# What a PTS EIIA type-2 domain asks of a minibinder

The target is a PTS EIIA type-2 domain-containing protein from Pelagibacterium.

Target sequence: MALSSVSFEIEFTIDNLSKSRKAALSTLGQRIGTLRPAIFAHDITRCFLAREMLGSTAIGSGVAAPHTIFEQVCPPLIHVTHLKHPVDFRAEDARPVDVLLCAVGNRHDIRWLHIALPRLARLAKLPHLAAKLRAAKSGCAVEDILASVGIYSERTMPKKAA

Starting binder sequence: DDDDKIDKKAKKVAKELLKDVKPDDIQYALEDIMYEVLDLYDDDDDDDDSDVVKKFKKLAKAILKEQMKYYETGDKDKFIKKAKKLLKKFLKKN

Every structure here is a model, and whether an edit helps, hurts or leaves binding unchanged is likewise computed, not measured.

## 1. K57L

Position 57 lies on the binder's helix 3. What happens when its charged lysine becomes a greasy leucine, K57L?

Result: the edit is predicted to be neutral, and the running best stays as it was. Lys57 packs against the target's Met53, while Leu57 only grazes Met53 and Leu54. Elsewhere, the binder's Asp44 loses a backbone hydrogen bond to the target's Arg90, and Asp46 loses its salt bridge with the same arginine. Those losses might have suggested a worse outcome, and the contacts do not explain why it is level.

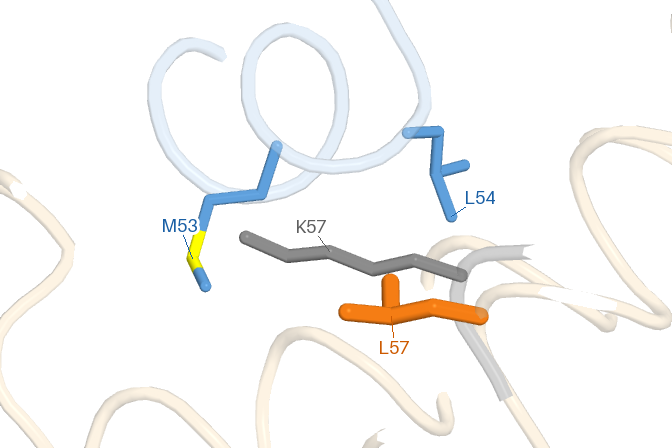
Close-up of K57L, with the old side chain in gray, the new one in orange and the target's Met53 and Leu54 in blue. Each close-up shows one of several predicted models, with close polar atoms joined by dashes; only those that persist from model to model count as bonds in the text.

## 2. L38M

Position 38 is on helix 2. Does it matter which nonpolar side chain sits there, if leucine becomes methionine in L38M?

Result: L38M is favored by the calculation and is carried forward. Both side chains pack on the same target residues: Arg46, Leu49, Ala50 and Met53. The one recorded gain is at the binder's Ala60, which now packs on the target's Leu54. Methionine is longer and more flexible than leucine, so it may settle better among these neighbors, though the contact list barely separates the two.

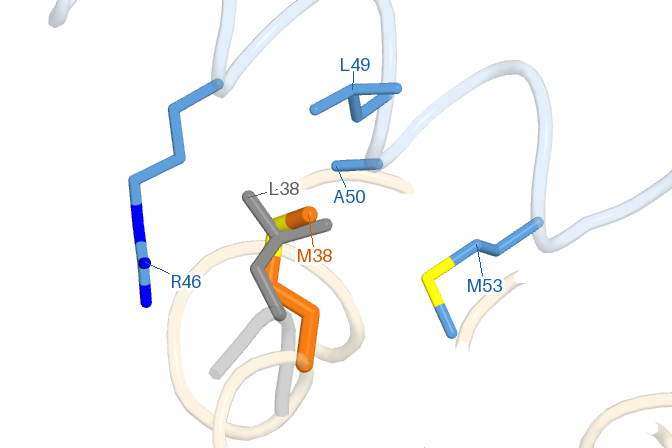
Close-up of L38M, with the target's Arg46, Leu49, Ala50 and Met53.

## 3. D44R

Asp44 is in the loop that follows helix 2. Can its negative charge be swapped for a positive one, as in D44R?

Result: little changes; the edit is predicted to be neutral and is not kept. Asp44 offers its backbone for a hydrogen bond to the target's Arg90. With arginine in place, that bond is gone and the new side chain only brushes the target's Met53. The binder's Met38 also stops packing on Leu49. Why these losses cost nothing overall is not clear from the contacts.

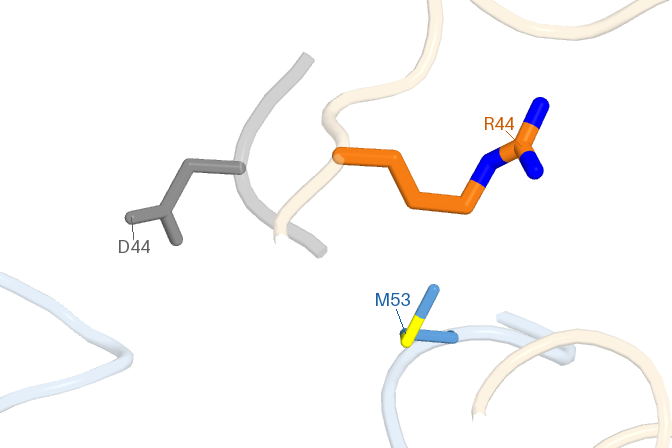
Close-up of D44R, with the old binder laid onto the new pose and the target's Met53 shown.

## 4. M34I/D43A/Q67L

Three edits arrive together: M34I on helix 2, D43A in the loop after it, and Q67L on helix 3. How does the trio compare with the running best?

Result: the trio is predicted to weaken binding greatly, and it is dropped. Before the edits, Met34 packs on the target's Ala50, Met53 and Leu54, Asp43 lightly touches Met53, and Gln67 has no steady contact. Afterward the model finds no trustworthy placement for the binder, so there are no new contacts to read. Disturbing the nonpolar contact of Met34 may contribute, but this trial cannot assign blame to any one edit.

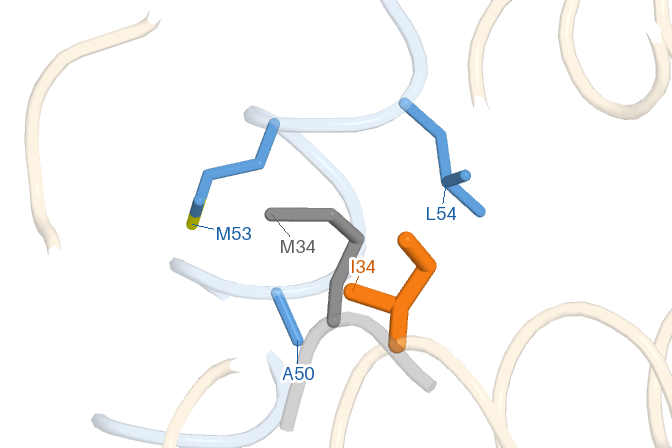
Close-up of M34I, with the target's Ala50, Met53 and Leu54.

## 5. E31S/M34L/F56Q

Now consider E31S and M34L on helix 2, joined by F56Q on helix 3. Can the interface absorb all three?

Result: by the calculation it cannot; the combination is strongly disfavored and set aside. In the running best, Glu31 packs on the target's Arg51 and Leu54 and hydrogen-bonds with Thr68. Met34 packs on Ala50, Met53 and Leu54, and Phe56 packs on Leu54. None of this can be traced into the variant, whose docking is too uncertain to interpret. Replacing the aromatic Phe56 with a polar side chain beside Leu54 is a plausible cost, but the edits are not separated.

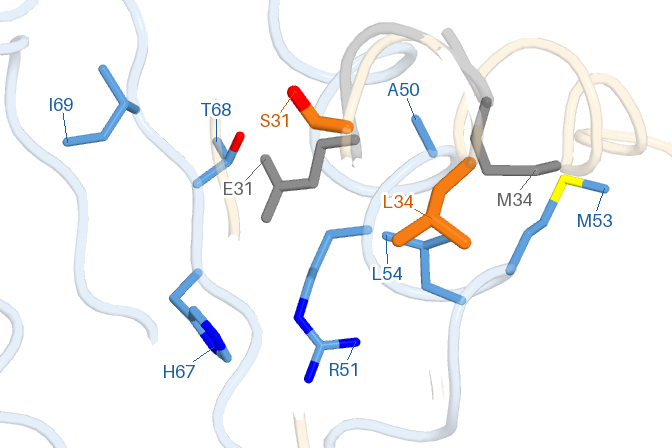
Close-up of E31S and M34L, with the variant laid onto the earlier design's pose and the target's Ala50, Arg51, Met53, Leu54, His67, Thr68 and Ile69.

## 6. D39K/D43L/F56S

What if a charge is reversed on helix 2 with D39K, while the loop takes D43L and helix 3 takes F56S?

Result: a large drop in affinity is expected, so the running best is unchanged. Asp39 forms a salt bridge with the target's Arg46, Asp43 lightly touches Met53, and Phe56 packs on Leu54. The variant has no reliable modelled pose. Lysine at 39 would place positive charge near a positive arginine, which likely hurts, but the other two edits could be just as responsible.

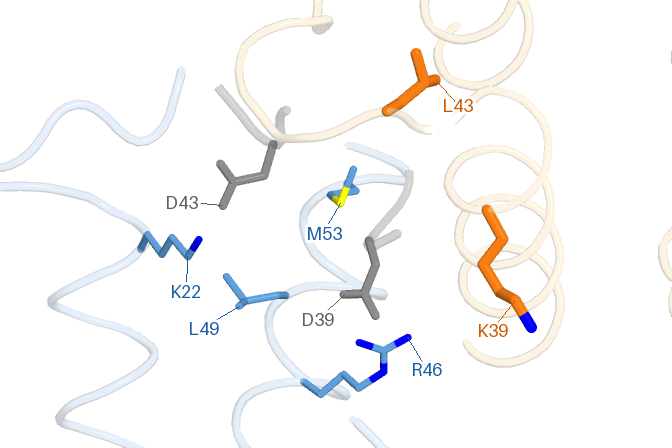
Close-up of D39K and D43L, with the variant laid onto the earlier design's pose and the target's Lys22, Arg46, Leu49 and Met53.

## 7. A60V

Ala60 is on helix 3. Is there room for a slightly larger nonpolar side chain, valine, in A60V?

Result: this single edit is predicted to be strongly deleterious, and it is not kept. Ala60 packs on the target's Leu54. With valine, the model no longer places the binder with confidence. Since both side chains are nonpolar, the likelier problem is size: valine's added bulk may not fit where alanine does.

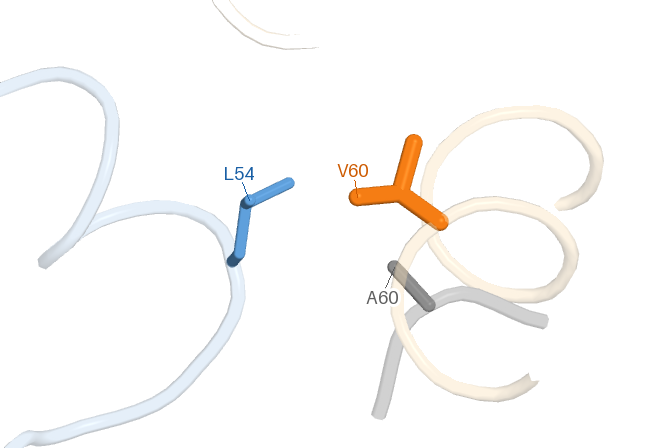
Close-up of A60V, with the target's Leu54.

## 8. M38R

Return to position 38 on helix 2, where the running best now carries methionine. Would a long, positively charged side chain serve there, as in M38R?

Result: M38R is disfavored by the calculation, so methionine stays. Arg38 still packs on the target's Arg46, Leu49 and Met53, but it loses Ala50 and brings like charge close to Arg46. The binder's Tyr35 also loses its backbone hydrogen bond to Arg46, while Glu72 gains packing on Pro118. Repulsion between the two arginines is a reasonable explanation.

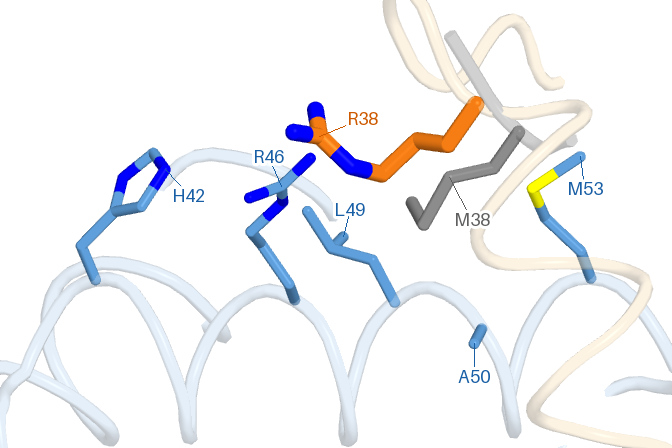
Close-up of M38R, with the target's His42, Arg46, Leu49, Ala50 and Met53.

## 9. E31K

Glu31 is on helix 2. What does reversing its charge do, in E31K?

Result: the edit is expected to reduce affinity, and glutamate is retained. Glu31 packs on the target's Arg51 and Leu54 and hydrogen-bonds with Thr68. Lys31 trades these for packing on Cys47 and a hydrogen bond to the backbone of Ile69. A new hydrogen bond therefore does not rescue the edit; giving up a negative charge near Arg51 may be part of the cost.

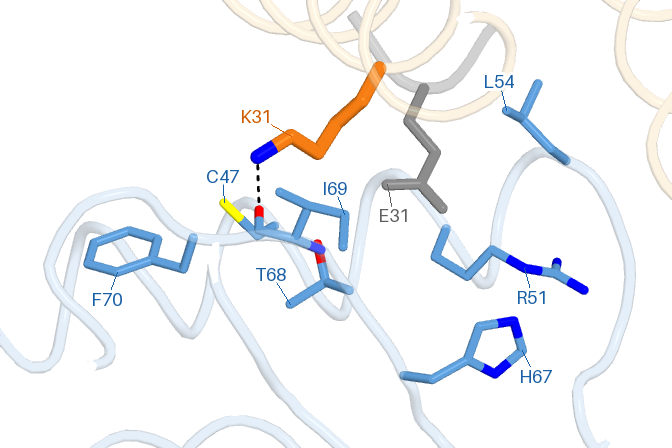
Close-up of E31K, with the target's Cys47, Arg51, Leu54, His67, Thr68, Ile69 and Phe70.

## 10. L30Q

Leu30, also on helix 2, has only a glancing contact with the target. Does that make it free to become polar, as in L30Q?

Result: no; L30Q is predicted to weaken binding greatly and is rejected. Leu30 just reaches the target's Leu54, and with glutamine the model loses any dependable pose. So slight a contact does not account for so large an effect. Perhaps the nonpolar side chain also matters within the binder itself, but the contacts cannot show that.

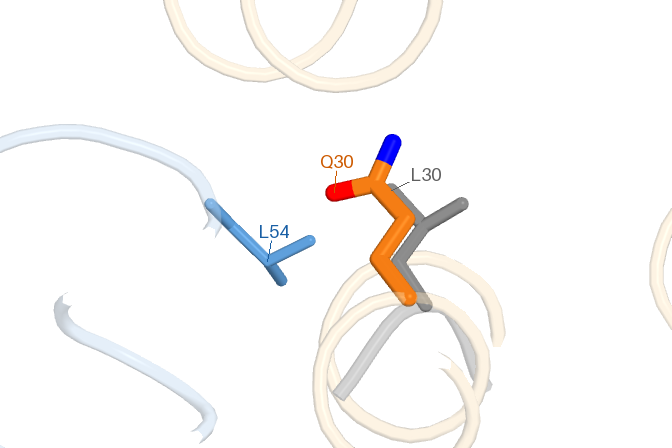
Close-up of L30Q, with the variant laid onto the earlier design's pose and the target's Leu54.

## 11. L30I/E36W/D43Y

Suppose position 30 stays nonpolar with L30I, while helix 2 also takes E36W and the following loop takes D43Y. How does this set fare?

Result: the set is predicted to be strongly deleterious, and nothing from it is carried forward. Beforehand, Leu30 barely meets the target's Leu54, Asp43 barely meets Met53, and Glu36 has no steady contact. The variant's pose is too unsure to yield new ones. Two large aromatic side chains arrive at once, and their bulk may be disruptive, but the trial cannot single out an edit.

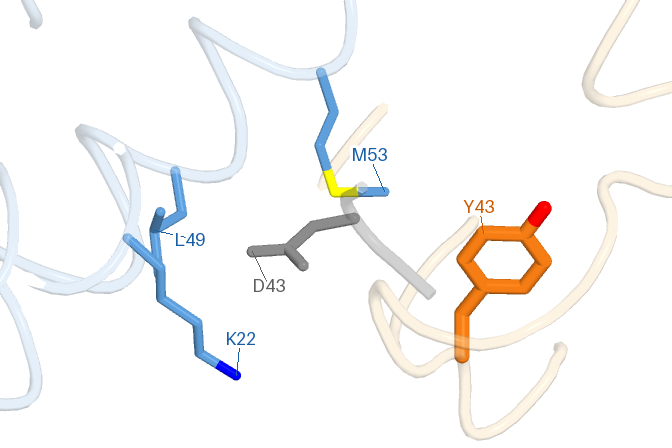
Close-up of D43Y, with the variant laid onto the earlier design's pose and the target's Lys22, Leu49 and Met53.

## 12. Y28Q/D45E

Here Y28Q removes an aromatic ring from helix 2, and D45E lengthens an acidic side chain in the loop after it. Is the pair an improvement?

Result: the calculation favors the pair, and both edits join the running best. Tyr28 packs on the target's Ile69 and Ile110, whereas Gln28 only skims Ile69. Asp45 has a faint contact with Arg90, and Glu45 has no steady one. The gains lie elsewhere in the binder: Gln27 and Leu64 now pack on Arg51, and Lys61 on Leu54. These may outweigh what Tyr28 gives up, though neither edit can claim the credit alone.

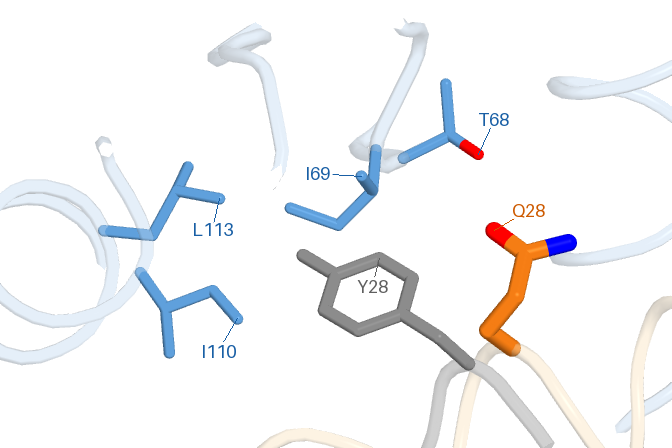
Close-up of Y28Q, with the target's Thr68, Ile69, Ile110 and Leu113.

## 13. D25Y

Asp25 sits in the loop before helix 2 and has no steady contact with the target. What might an aromatic side chain do there, in D25Y?

Result: D25Y is predicted to strengthen binding by a large margin, and it is carried forward. Tyr25 packs on the target's Ile110. Elsewhere, the binder's Leu30 now packs on Leu54, and Asp46 forms a salt bridge with Arg21. In exchange, Glu31 loses its hydrogen bond with Thr68, Lys61 its packing on Leu54, and Leu64 its packing on Arg51. A plausible reason for the gain is that an aromatic ring suits nonpolar Ile110 far better than a charged aspartate does.

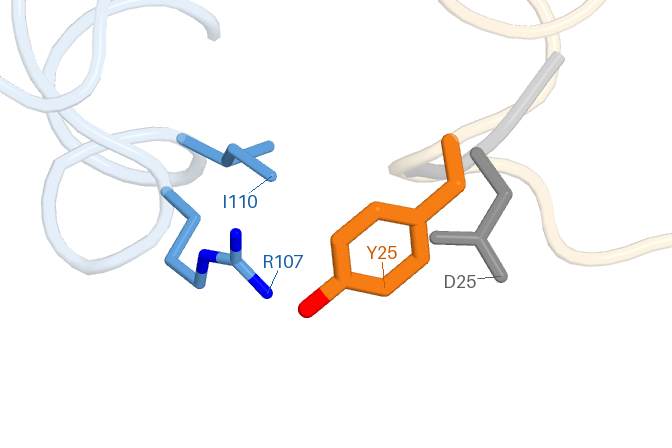
Close-up of D25Y, with the target's Arg107 and Ile110.

## 14. Y70H/E72V

Y70H and E72V both fall on helix 3. Can this end of the interface take a smaller ring and lose an acid?

Result: the pair is strongly disfavored by the calculation, and the running best stands. Tyr70 packs on the target's His114 and Glu72 grazes Pro118; neither replacement keeps a steady contact. Leu30 also stops packing on Leu54 and Asp46 loses its salt bridge with Arg21, while Lys61 regains Leu54. Losing the tyrosine's packing may matter, but the two edits are not tested apart.

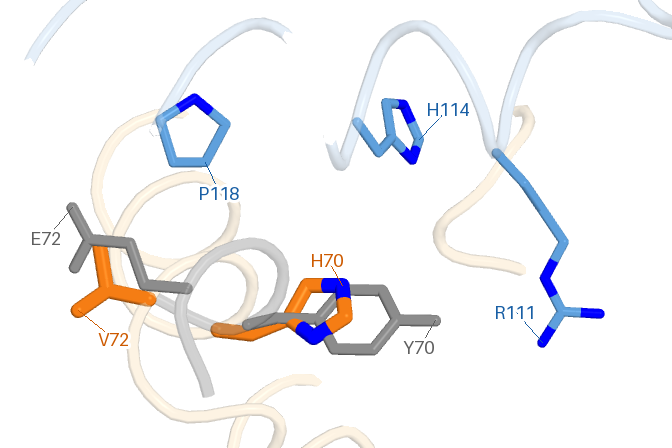
Close-up of Y70H and E72V, with the target's Arg111, His114 and Pro118.

## 15. E31I

In the running best, Glu31 on helix 2 no longer bonds with Thr68. Is the position now open to a nonpolar side chain, as in E31I?

Result: on its own, E31I is expected to reduce affinity, so glutamate remains. Both side chains pack on the target's Arg51. Around them, Gln27 loses Arg51, Leu30 loses Leu54 and Tyr35 loses Ala50, while Gln28 gains a hydrogen bond to the backbone of Ile69. The cost may come from these neighboring losses, together with the loss of a negative charge beside Arg51.

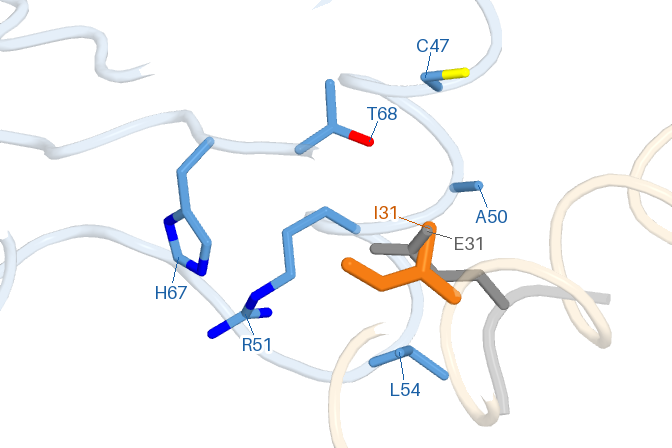
Close-up of E31I, with the target's Cys47, Ala50, Arg51, Leu54, His67 and Thr68.

## 16. E31H

Does a ring that can also hydrogen-bond do better at the same helix 2 position, in E31H?

Result: it does not; E31H is predicted to be deleterious and is not kept. Locally it looks richer, since His31 packs on the target's Cys47, Ala50 and Arg51 and hydrogen-bonds to the backbone of Cys47. But Gln27 no longer packs on Arg51, and Asp46 loses its salt bridge with Arg21. These losses may outweigh the local gains.

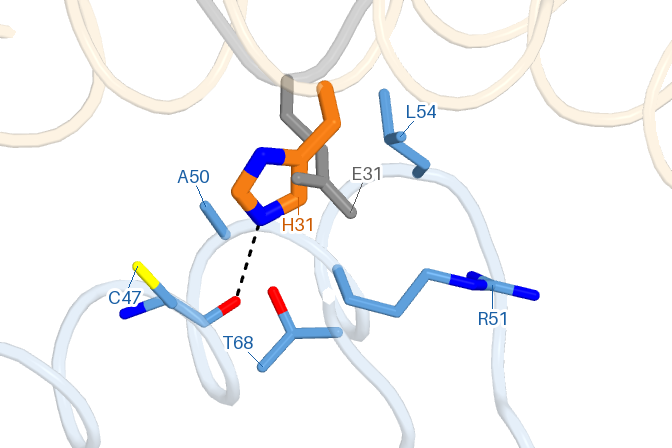
Close-up of E31H, with the target's Cys47, Ala50, Arg51, Leu54 and Thr68.

## 17. L64V

Leu64 is on helix 3. How much does one step down in size matter, in L64V?

Result: L64V is predicted to weaken binding, and leucine stays. Both side chains pack on the target's Leu54. Yet Asp46 loses its salt bridges with Arg21 and Arg90, and Phe56 no longer packs on Leu54. Glu31 regains its hydrogen bond with Thr68, and Lys61 its packing on Leu54. The smaller valine may fill the space less well, letting the surroundings shift.

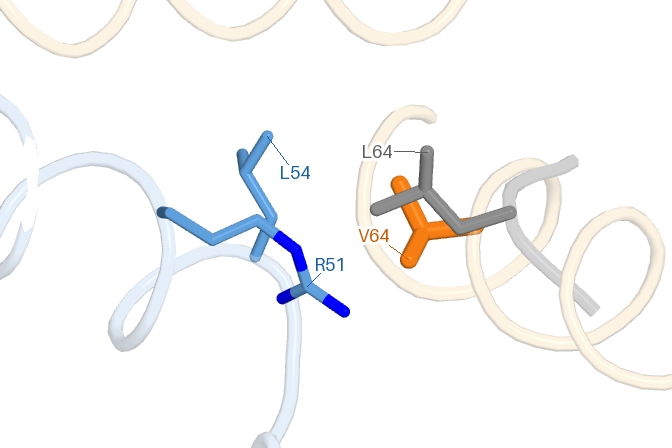
Close-up of L64V, with the target's Arg51 and Leu54.

## 18. E31I/Y35L/Y71L

E31I returns, now with Y35L on the same helix and Y71L on helix 3. Does the company change the outcome?

Result: the trio is predicted to be beneficial, and all three edits are carried forward. Ile31 packs on the target's Arg51, as Glu31 does. Leu35 keeps the backbone hydrogen bond to Arg46 and the packing on Arg46, Cys47 and Ala50. Leu71 keeps His114 and Pro118. Gln27 gains a hydrogen bond with Arg51 and Leu64 packs on Arg51, while Leu30 loses Leu54 and Tyr70 loses His114. The gains around Arg51 may help, but how the credit divides is unknown.

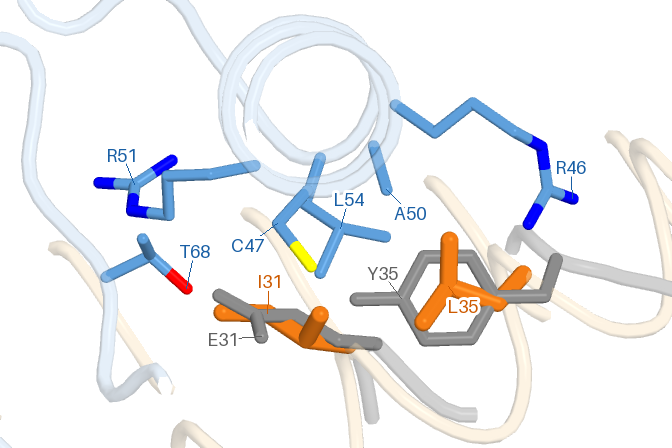
Close-up of E31I and Y35L, with the target's Arg46, Cys47, Ala50, Arg51, Leu54 and Thr68.

## The final design

The overall best is the design from the last trial, carrying L38M, Y28Q/D45E, D25Y and E31I/Y35L/Y71L. It is predicted to bind far more strongly than the start, with a confidently modelled interface.

Final binder sequence: DDDDKIDKKAKKVAKELLKDVKPDYIQQALIDIMLEVMDLYDDDEDDDDSDVVKKFKKLAKAILKEQMKYLETGDKDKFIKKAKKLLKKFLKKN

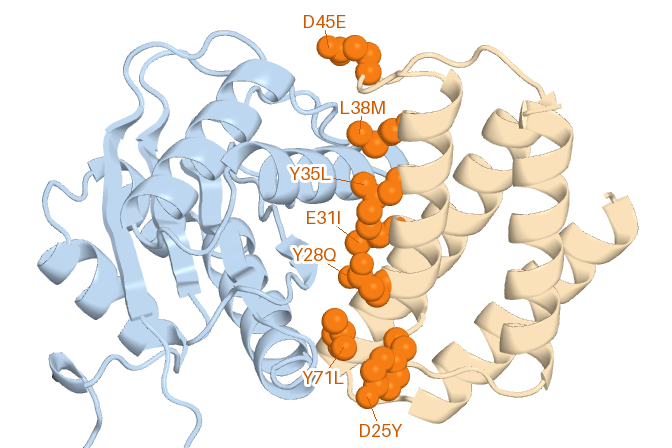
The whole final complex, with the target in pale blue, the binder in pale orange and the side chains that differ from the start as orange spheres.

## What this target wants from a binder

The predictions favor a nonpolar core against the target's Ala50, Met53 and Leu54. Binder position 38 wants methionine, with leucine second and arginine disfavored beside Arg46. Position 60 wants a small alanine, and position 64 prefers leucine to valine. Position 30 should not become glutamine. Met34 and Phe56 also pack here, but their replacements failed only in groups, so keeping them is a cautious choice.

At the target's Ile110, an aromatic side chain at position 25 brings the clearest single gain. Leucines at 35 and 71 keep their predecessors' contacts, but their value is shown only alongside E31I. Position 31 depends on context: lysine, histidine and isoleucine are each disfavored alone, yet isoleucine succeeds in that trio.

The target also offers many positive charges. In the final model, Asp24 pairs with Arg111, Asp39 with Arg46, Asp44 with Lys22, Asp46 with Arg21 and Arg90, and Glu72 with Lys125, while Lys65 answers the target's Glu92. Keeping acids near the basic residues is sensible, though not every one is proven essential: D44R is neutral in an earlier design, and D39K is tried only in a group. Position 57 tolerates leucine.

What to avoid, then, is positive charge at 38, added bulk at 60 and polarity at 30. A new local contact is also no guarantee of a better design, as lysine and histidine at 31 both show.